# Side-chain changes in a minibinder against an ABM domain-containing protein

An arginine stood out at the target site, a positive charge bordering a patch of aromatic and aliphatic side chains. The target was an ABM domain-containing protein from the Bacteroidota/Chlorobiota group, and the design was a 68-residue minibinder. All structures and binding effects came from computation rather than measurement.

Target sequence: MSIEYIRFKIGEEHQFNFVQAIREACKIIAAYPECLNYEIIQCEEDTTLFVWRIAWTSTDAHLNGFRKDKIFEPFYQLMQPFISFIQEMNHYNKIV

Starting binder sequence: MKKRKKLSKSERKRYKSILDWYIDYYIFLKKRGKLNSKTETEVLKDIRELMPPLNKDEAKEILRKLSE

Here is the predicted structure of the unmutated complex.
């Protein structure tokens, strides 16, 4: 199991559209068999900061499965306006 | 006083994360025969804006992926 964390910095004027896009994008990944679960959370101390946590069966299933599947196209198109706001994106192994 | 040497570790990871999205989409479109002159220009522009801070090995690998 691989945990993806995507950190975004989204200005207030972009947040409505970001949340709408993320809501739709989550429907796409939720339908993908290798996506185990997801959540999107907003920082309380700085409301411009968001974290999208996605659990994949493996990093390979994400990068070589999902990103090469035909459903990646509508997913990318939803997220394209916000890609440049990414601050960090990594995959993590669960240790505890 | 002013420095702008090379990217910090966190900035390099940020650039790589963003570039991976653009590169994966470029390759996706190319393999499905959906890469037209407009979409290619837009995606390559995004990629090229992030390439200057990368080292030579990173830049060569990106160019290799895009050329085939």
């Amino acid at each position: 199991m691989s945990i993806e964390y995507i950190r975004f910095k989204i200005g207030e004027e972009h947040q409505f559209n970001f949340v709408q896009a993320i809501r739709e994008a989550c429907k796409i990944i939720a339908a993908y068999p290798e996506c185990l679960n997801y959540e999107i959370i907003q920082c309380e101390e700085d409301t411009t900061l968001f974290v999208w946590r996605i659990a994949w069966t493996s990093t390979d299933a994400h990068l070589n499965g999902f990103r090469k599947d035909k459903i990646f196209e509508p997913f990318y198109q939803l997220m394209q306006p916000f890609i440049s706001f990414i601050q960090e994106m990594n995959h993590y192994n669960k240790i505890v | 006083m002013k420095k702008r040497k090379k990217l910090s570790k966190s900035e390099r990871k940020r650039y790589k994360s963003i570039l991976d999205w653009y590169i994966d989409y470029y390759i996706f479109l190319k393999k499905r025969g959906k890469l037209n002159s407009k979409t290619e220009t837009e995606v390559l522009k995004d990629i090229r804006e992030l390439m200057p801070p990368l080292n030579k090995d990173e830049a060569k690998e990106i160019l290799r992926k895009l050329s085939e």

The binder initially engaged mainly through its first helix. Its W21 lay against target R67, F75, Y76, M79, I83 and I86, and its D24 formed a salt bridge with R67. On either side, binder R14 and R32 hydrogen-bonded to the target backbone. Each mutant was made from, and compared with, the running best, beginning with the starting design.

## 1. Y to F at position 25

Changing Y to F at position 25 made predicted affinity fall sharply. The tyrosine, in the first helix, had rested against target F72, E73 and Y76, whereas the mutant could not be placed reliably. Phenylalanine lacks only the hydroxyl, suggesting that this group mattered, although the starting contacts did not show why. Tyrosine was retained.

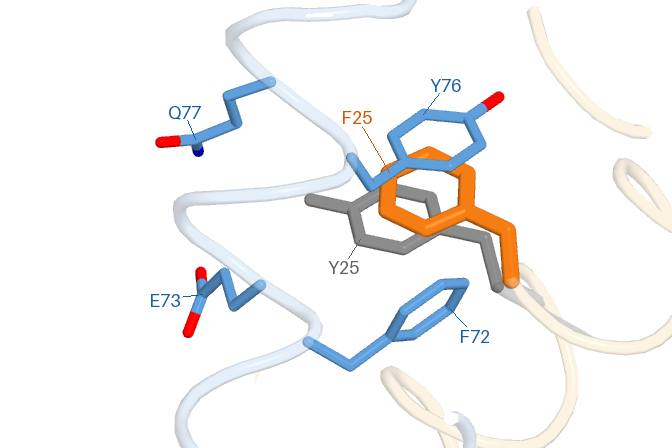
Y to F at position 25, overlaid on the earlier pose, with the old side chain gray, the new one orange and target F72, E73, Y76 and Q77 blue. Dashes in these pictures mark polar contacts in a single prediction; the text goes by what most predictions agree on, which may be fewer bonds.

## 2. D to P at position 20 and D to S at position 24

With D to P at position 20 and D to S at position 24, predicted affinity fell steeply. Position 20 grazed target R67 before and after, but position 24 lost its salt bridge to that arginine. Binder K13 and S17 gained contacts with target E88. Either the lost charge pair or proline's disruption of the helix could have been responsible, and neither change was kept.

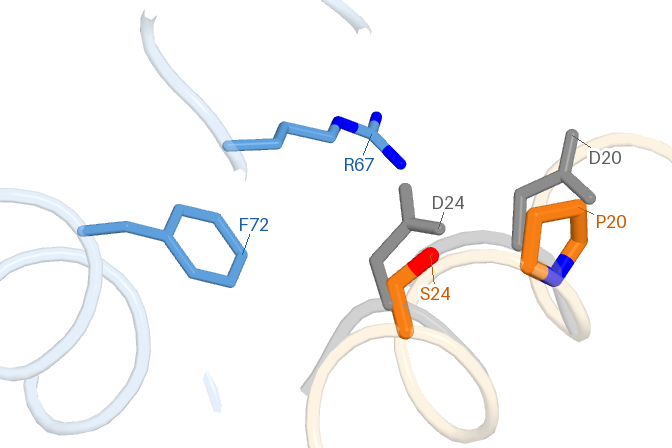
D to P at position 20 and D to S at position 24, with target R67 and F72.

## 3. K to L at position 2 and D to S at position 20

The mutant combining K to L at position 2 with D to S at position 20 rose in predicted affinity and became the running best. Position 2, in a loop, made no lasting target contact in either form. Binder S20 hydrogen-bonded to target R67, which the aspartate had only brushed. This made serine the likelier contributor, although the changes were not separated.

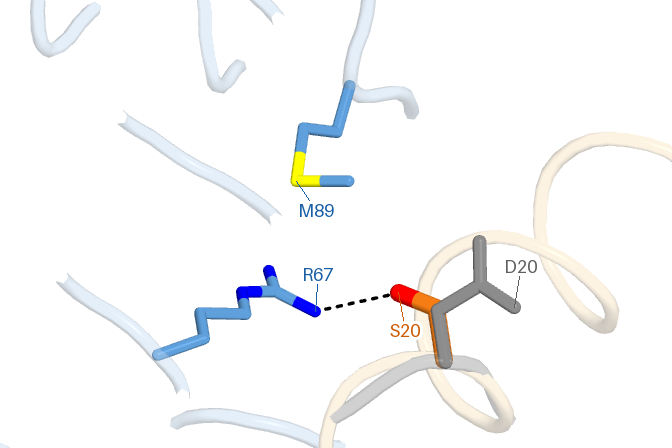
D to S at position 20, with target R67 and M89.

## 4. D to Y at position 24

A large fall in predicted affinity followed the change of D to Y at position 24. The aspartate had formed a salt bridge with target R67, and the mutant had no dependable binding geometry. A bulky, neutral ring probably could not stand in for the compact carboxylate, so D24 stayed.

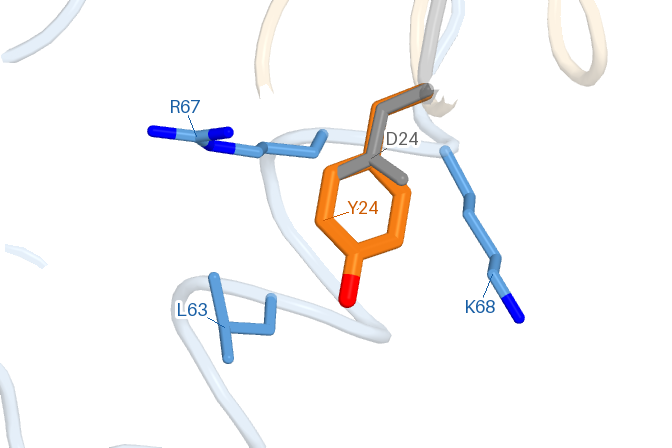
D to Y at position 24, with target L63, R67 and K68.

## 5. R to N at position 14 and S to I at position 17

When R to N at position 14 accompanied S to I at position 17, predicted affinity fell markedly. Binder R14 had hydrogen-bonded to the backbone of target S84 and I86, but the shorter asparagine bonded only to I86. Position 17 traded a hydrogen bond to the target's M89 backbone for packing against E88 and M89. Weaker anchoring to the backbone was a plausible cause, and both changes were dropped.

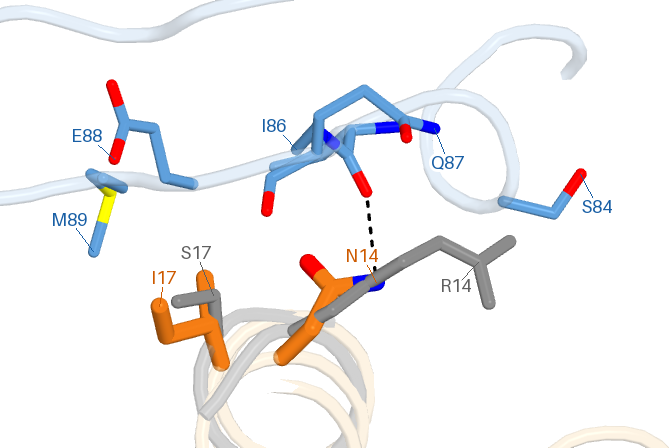
R to N at position 14 and S to I at position 17, with target S84, I86, Q87, E88 and M89.

## 6. K to M at position 34

Predicted affinity fell with K to M at position 34. This loop lysine had formed a salt bridge with target E73, whereas the uncharged methionine found no stable partner. Binder Y25 gained a hydrogen bond to E73, apparently too little to replace the charge pair. Lysine was kept.

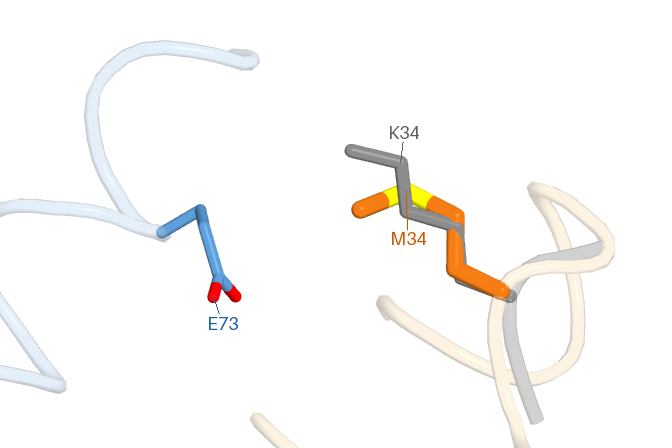
K to M at position 34, with target E73.

## 7. I to Y at position 18 and W to D at position 21

Together, I to Y at position 18 and W to D at position 21 made predicted affinity fall far below that of the running best. Binder I18 had contacted target I83 and S84, while W21 covered the hydrophobic patch. The mutant's placement was uncertain, and it was discarded. A carboxylate would be costly to bury where the indole had sat, though crowding by tyrosine may also have contributed.

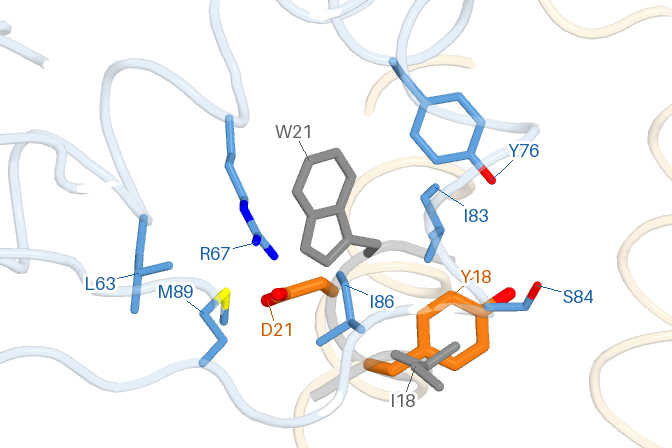
I to Y at position 18 and W to D at position 21, overlaid on the earlier pose, with target residues including R67, Y76, I83 and I86.

## 8. S to F at position 17

Changing S to F at position 17 brought a fall in predicted affinity. The ring lay against target E88, M89 and N90, but the serine's hydrogen bond to the M89 backbone disappeared, as did the bond from binder K13 to target N90. As with isoleucine earlier, hydrophobic bulk seemed a poor exchange for polar contact along this strand. Serine remained.

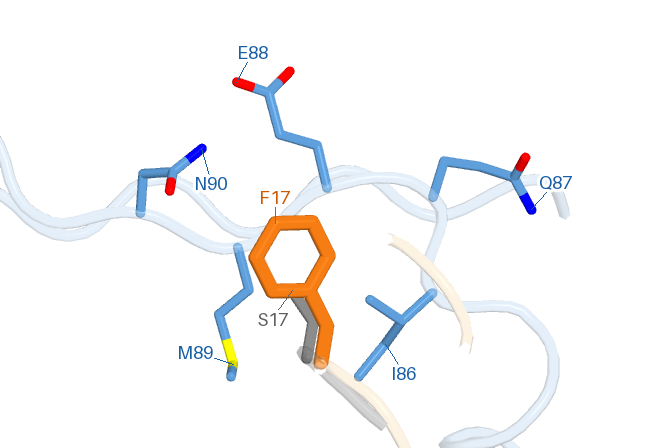
S to F at position 17, with target I86 through N90.

## 9. Y to H at position 22

With Y to H at position 22, predicted affinity rose. In the running best, the tyrosine had leaned against target I83; histidine both contacted target Y76 and hydrogen-bonded to it. Elsewhere, binder K13 gained a bond to the target's M89 backbone, and binder D24 met target F72. The smaller polar ring appeared better placed to engage Y76, and it was carried forward.

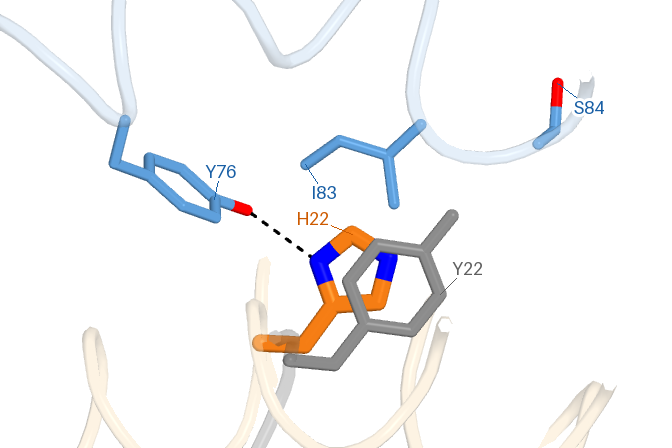
Y to H at position 22, with target Y76, I83 and S84.

## 10. D to H at position 46

The change of D to H at position 46 left predicted affinity about level. From the second helix, aspartate had only skimmed target Y76 and Q80, while histidine hydrogen-bonded to Q80. A backbone hydrogen bond between binder S20 and target R67 was lost, possibly offsetting the gain. The running best stood.

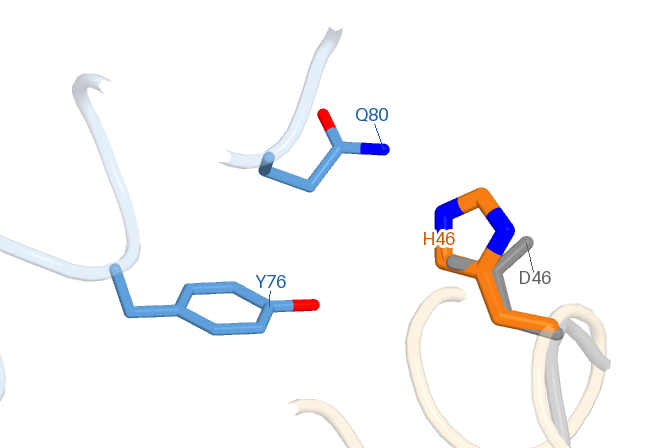
D to H at position 46, with target Y76 and Q80.

## 11. R to E at position 14

Predicted affinity fell steeply with R to E at position 14. Glutamate lay against target E88 and lost the arginine's bonds to the backbone of target S84 and I86. Binder K13 also lost its bonds to target M89 and N90. A carboxylate cannot donate hydrogen bonds to backbone carbonyls and may have been repelled by E88, which would explain the result. Arginine stayed.

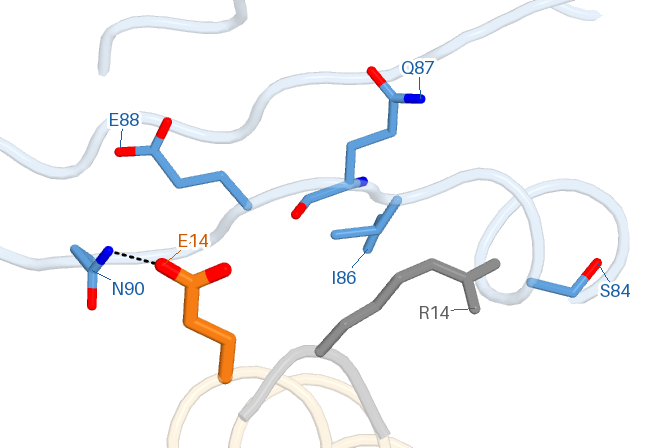
R to E at position 14, with target S84, I86, Q87, E88 and N90.

## 12. D to L at position 24

The mutant with D to L at position 24 showed a large fall in predicted affinity and was set aside. Aspartate had touched target F72 and paired with R67; with leucine, no trustworthy complex emerged. Leucine resembles aspartate in shape, so this result, alongside those for serine and tyrosine, pointed to the negative charge as the important feature.

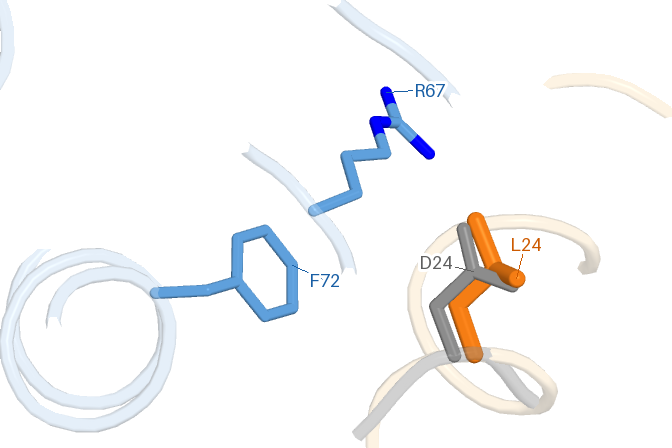
D to L at position 24, with target R67 and F72.

## 13. R to K at position 14 and I to P at position 18

After R to K at position 14 and I to P at position 18, predicted affinity fell sharply. The original residues had together engaged target I83, S84, I86 and Q87, but the mutant's binding mode was unresolved. Lysine preserves charge without arginine's spread of hydrogen-bond donors, and proline can kink a helix. Either could have been at fault, and neither was adopted.

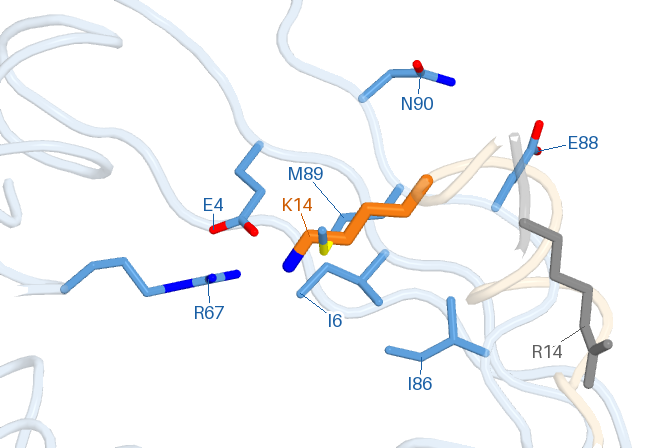
R to K at position 14, overlaid on the earlier pose, with target residues including I86, E88, M89 and N90.

## 14. F to G at position 28

Changing F to G at position 28 made predicted affinity rise, giving a new running best. The ring had lain across target K68, D69, K70 and E73, whereas glycine scarcely reached E73. However, binder W21, Y25 and L29 gained contacts with target F72, Q77 and E73, respectively. Although glycine usually destabilizes helices, removing a hydrophobic ring from this charged surface may have let its neighbours settle closer.

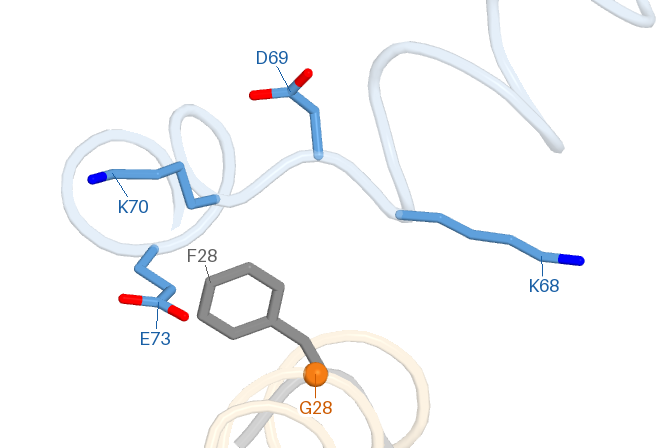
F to G at position 28, with target K68, D69, K70 and E73.

## 15. R to Y at position 32 and V to A at position 43

Pairing R to Y at position 32 with V to A at position 43 produced a steep fall in predicted affinity. Binder R32 had bonded to the target's K68 backbone, rested against K70 and formed a salt bridge with E73. Binder V43 had only brushed target Y76. The mutant could not be positioned with confidence and was dropped. Losing the arginine was the likelier cause, though alanine might have loosened the binder's fold.

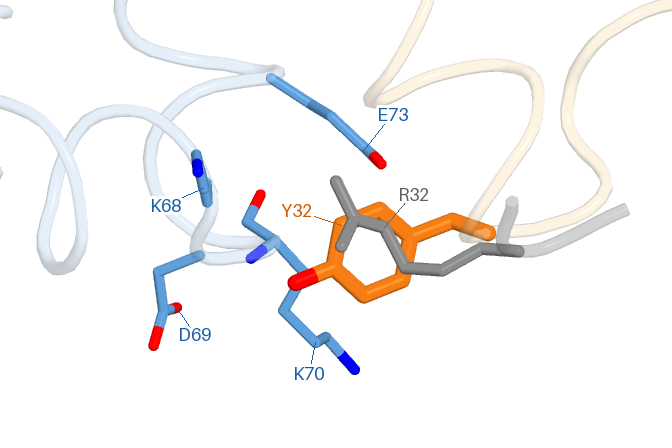
R to Y at position 32, overlaid on the earlier pose, with target K68, D69, K70 and E73.

## 16. R to Y at position 14 and Y to L at position 25

Predicted affinity fell greatly with R to Y at position 14 and Y to L at position 25. Binder R14 had gripped the target backbone, while Y25 lay against target E73, Y76 and Q77 and now hydrogen-bonded to Q77. No reliable arrangement was found for the mutant, which was not kept. Both positions had been sensitive to single changes, so both may have contributed.

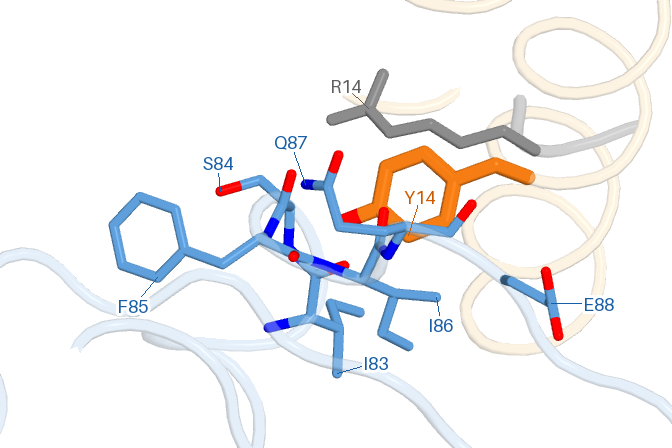
R to Y at position 14, overlaid on the earlier pose, with target I83 through E88.

## 17. K to R at position 31 and P to A at position 52

With K to R at position 31 and P to A at position 52, predicted affinity rose, and both changes were carried forward. Neither original residue had a persistent target contact. Binder A52 still had none, and R31 sat near the like-charged target K68, so the contacts did not explain the gain. Alanine may have steadied the second helix, but its effect was not isolated.

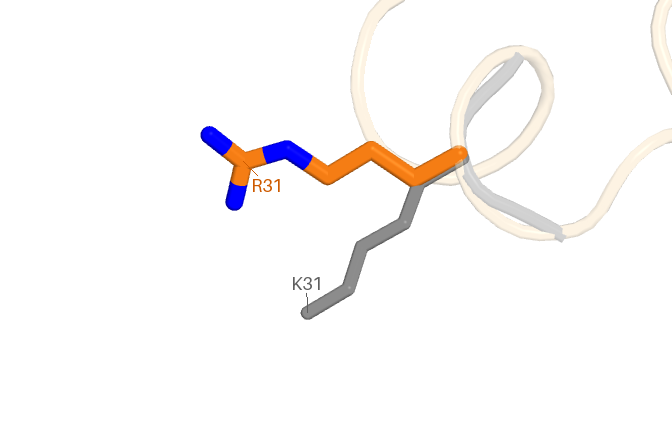
K to R at position 31, with no target residue near enough to be drawn.

## 18. S to T at position 17 and D to H at position 46

Combining S to T at position 17 with D to H at position 46 left predicted affinity essentially unchanged. The serine had by now rested against target M89, whereas threonine only grazed I86 and M89. Histidine turned a marginal contact with target Q80 into a hydrogen bond. The effects could have been small or opposed, and neither change was retained.

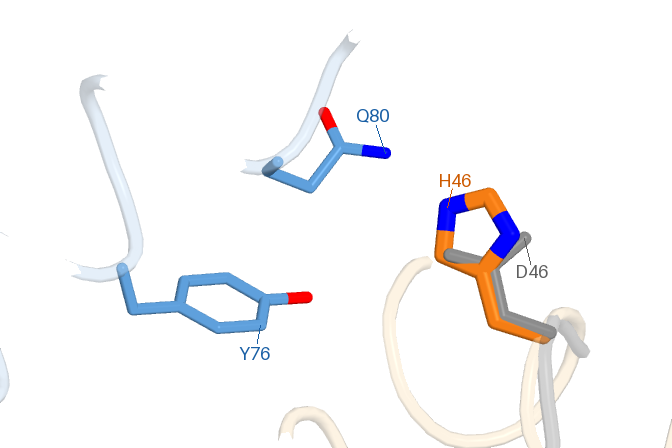
D to H at position 46, with target Y76 and Q80.

## 19. D to H at position 46

Made alone on the same running best, D to H at position 46 again left predicted affinity about the same. Histidine once more hydrogen-bonded to target Q80, which aspartate had hardly reached. This peripheral bond perhaps offered little advantage over bonding to water, and the change was not kept. Comparison with the previous mutant suggested that threonine at position 17 had also been roughly neutral.

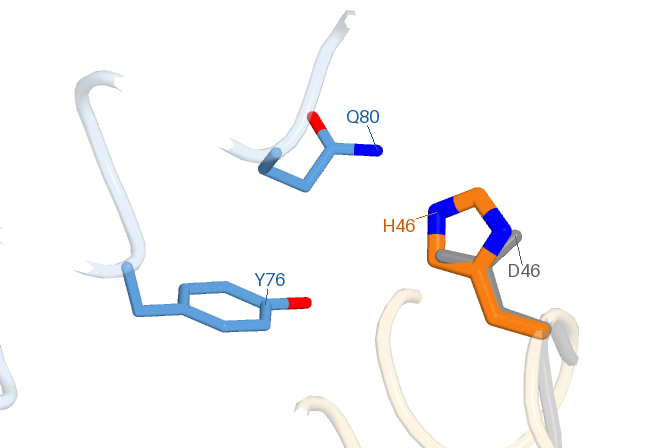
D to H at position 46, beside target Y76 and Q80.

## The resulting design and the target's preferences

The best design overall was mutant 17, whose predicted affinity was far above that of the start and whose interface was modelled with confidence. It carried K to L at position 2, D to S at position 20, Y to H at position 22, F to G at position 28, K to R at position 31 and P to A at position 52.

Final binder sequence: MLKRKKLSKSERKRYKSILSWHIDYYIGLKRRGKLNSKTETEVLKDIRELMAPLNKDEAKEILRKLSE

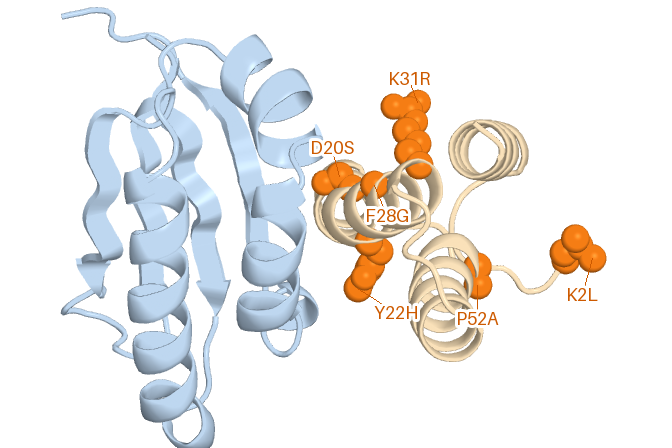
The whole final complex, with the target pale blue, the binder pale orange and side chains that differ from the start as orange spheres.

The predictions favored a helix with an aromatic centre flanked by polar anchors. Binder W21 covered the hydrophobic patch, although it was never changed alone, and position 25 preferred tyrosine even to phenylalanine. The best-supported anchors were an arginine at position 14 for the backbone of target S84 and I86, an aspartate at position 24 for target R67, and a lysine at position 34 for target E73. Binder R32 probably reinforced the hold on E73.

Around these, the predictions favored histidine at position 22 beside target Y76, glycine over phenylalanine at position 28, and small hydroxyl-bearing residues at position 17 and, less certainly, position 20. They disfavored removing or reversing the anchoring charges and placing hydrophobic bulk at position 17. On evidence from paired changes only, they also disfavored proline in the binding helix and a charge at position 21.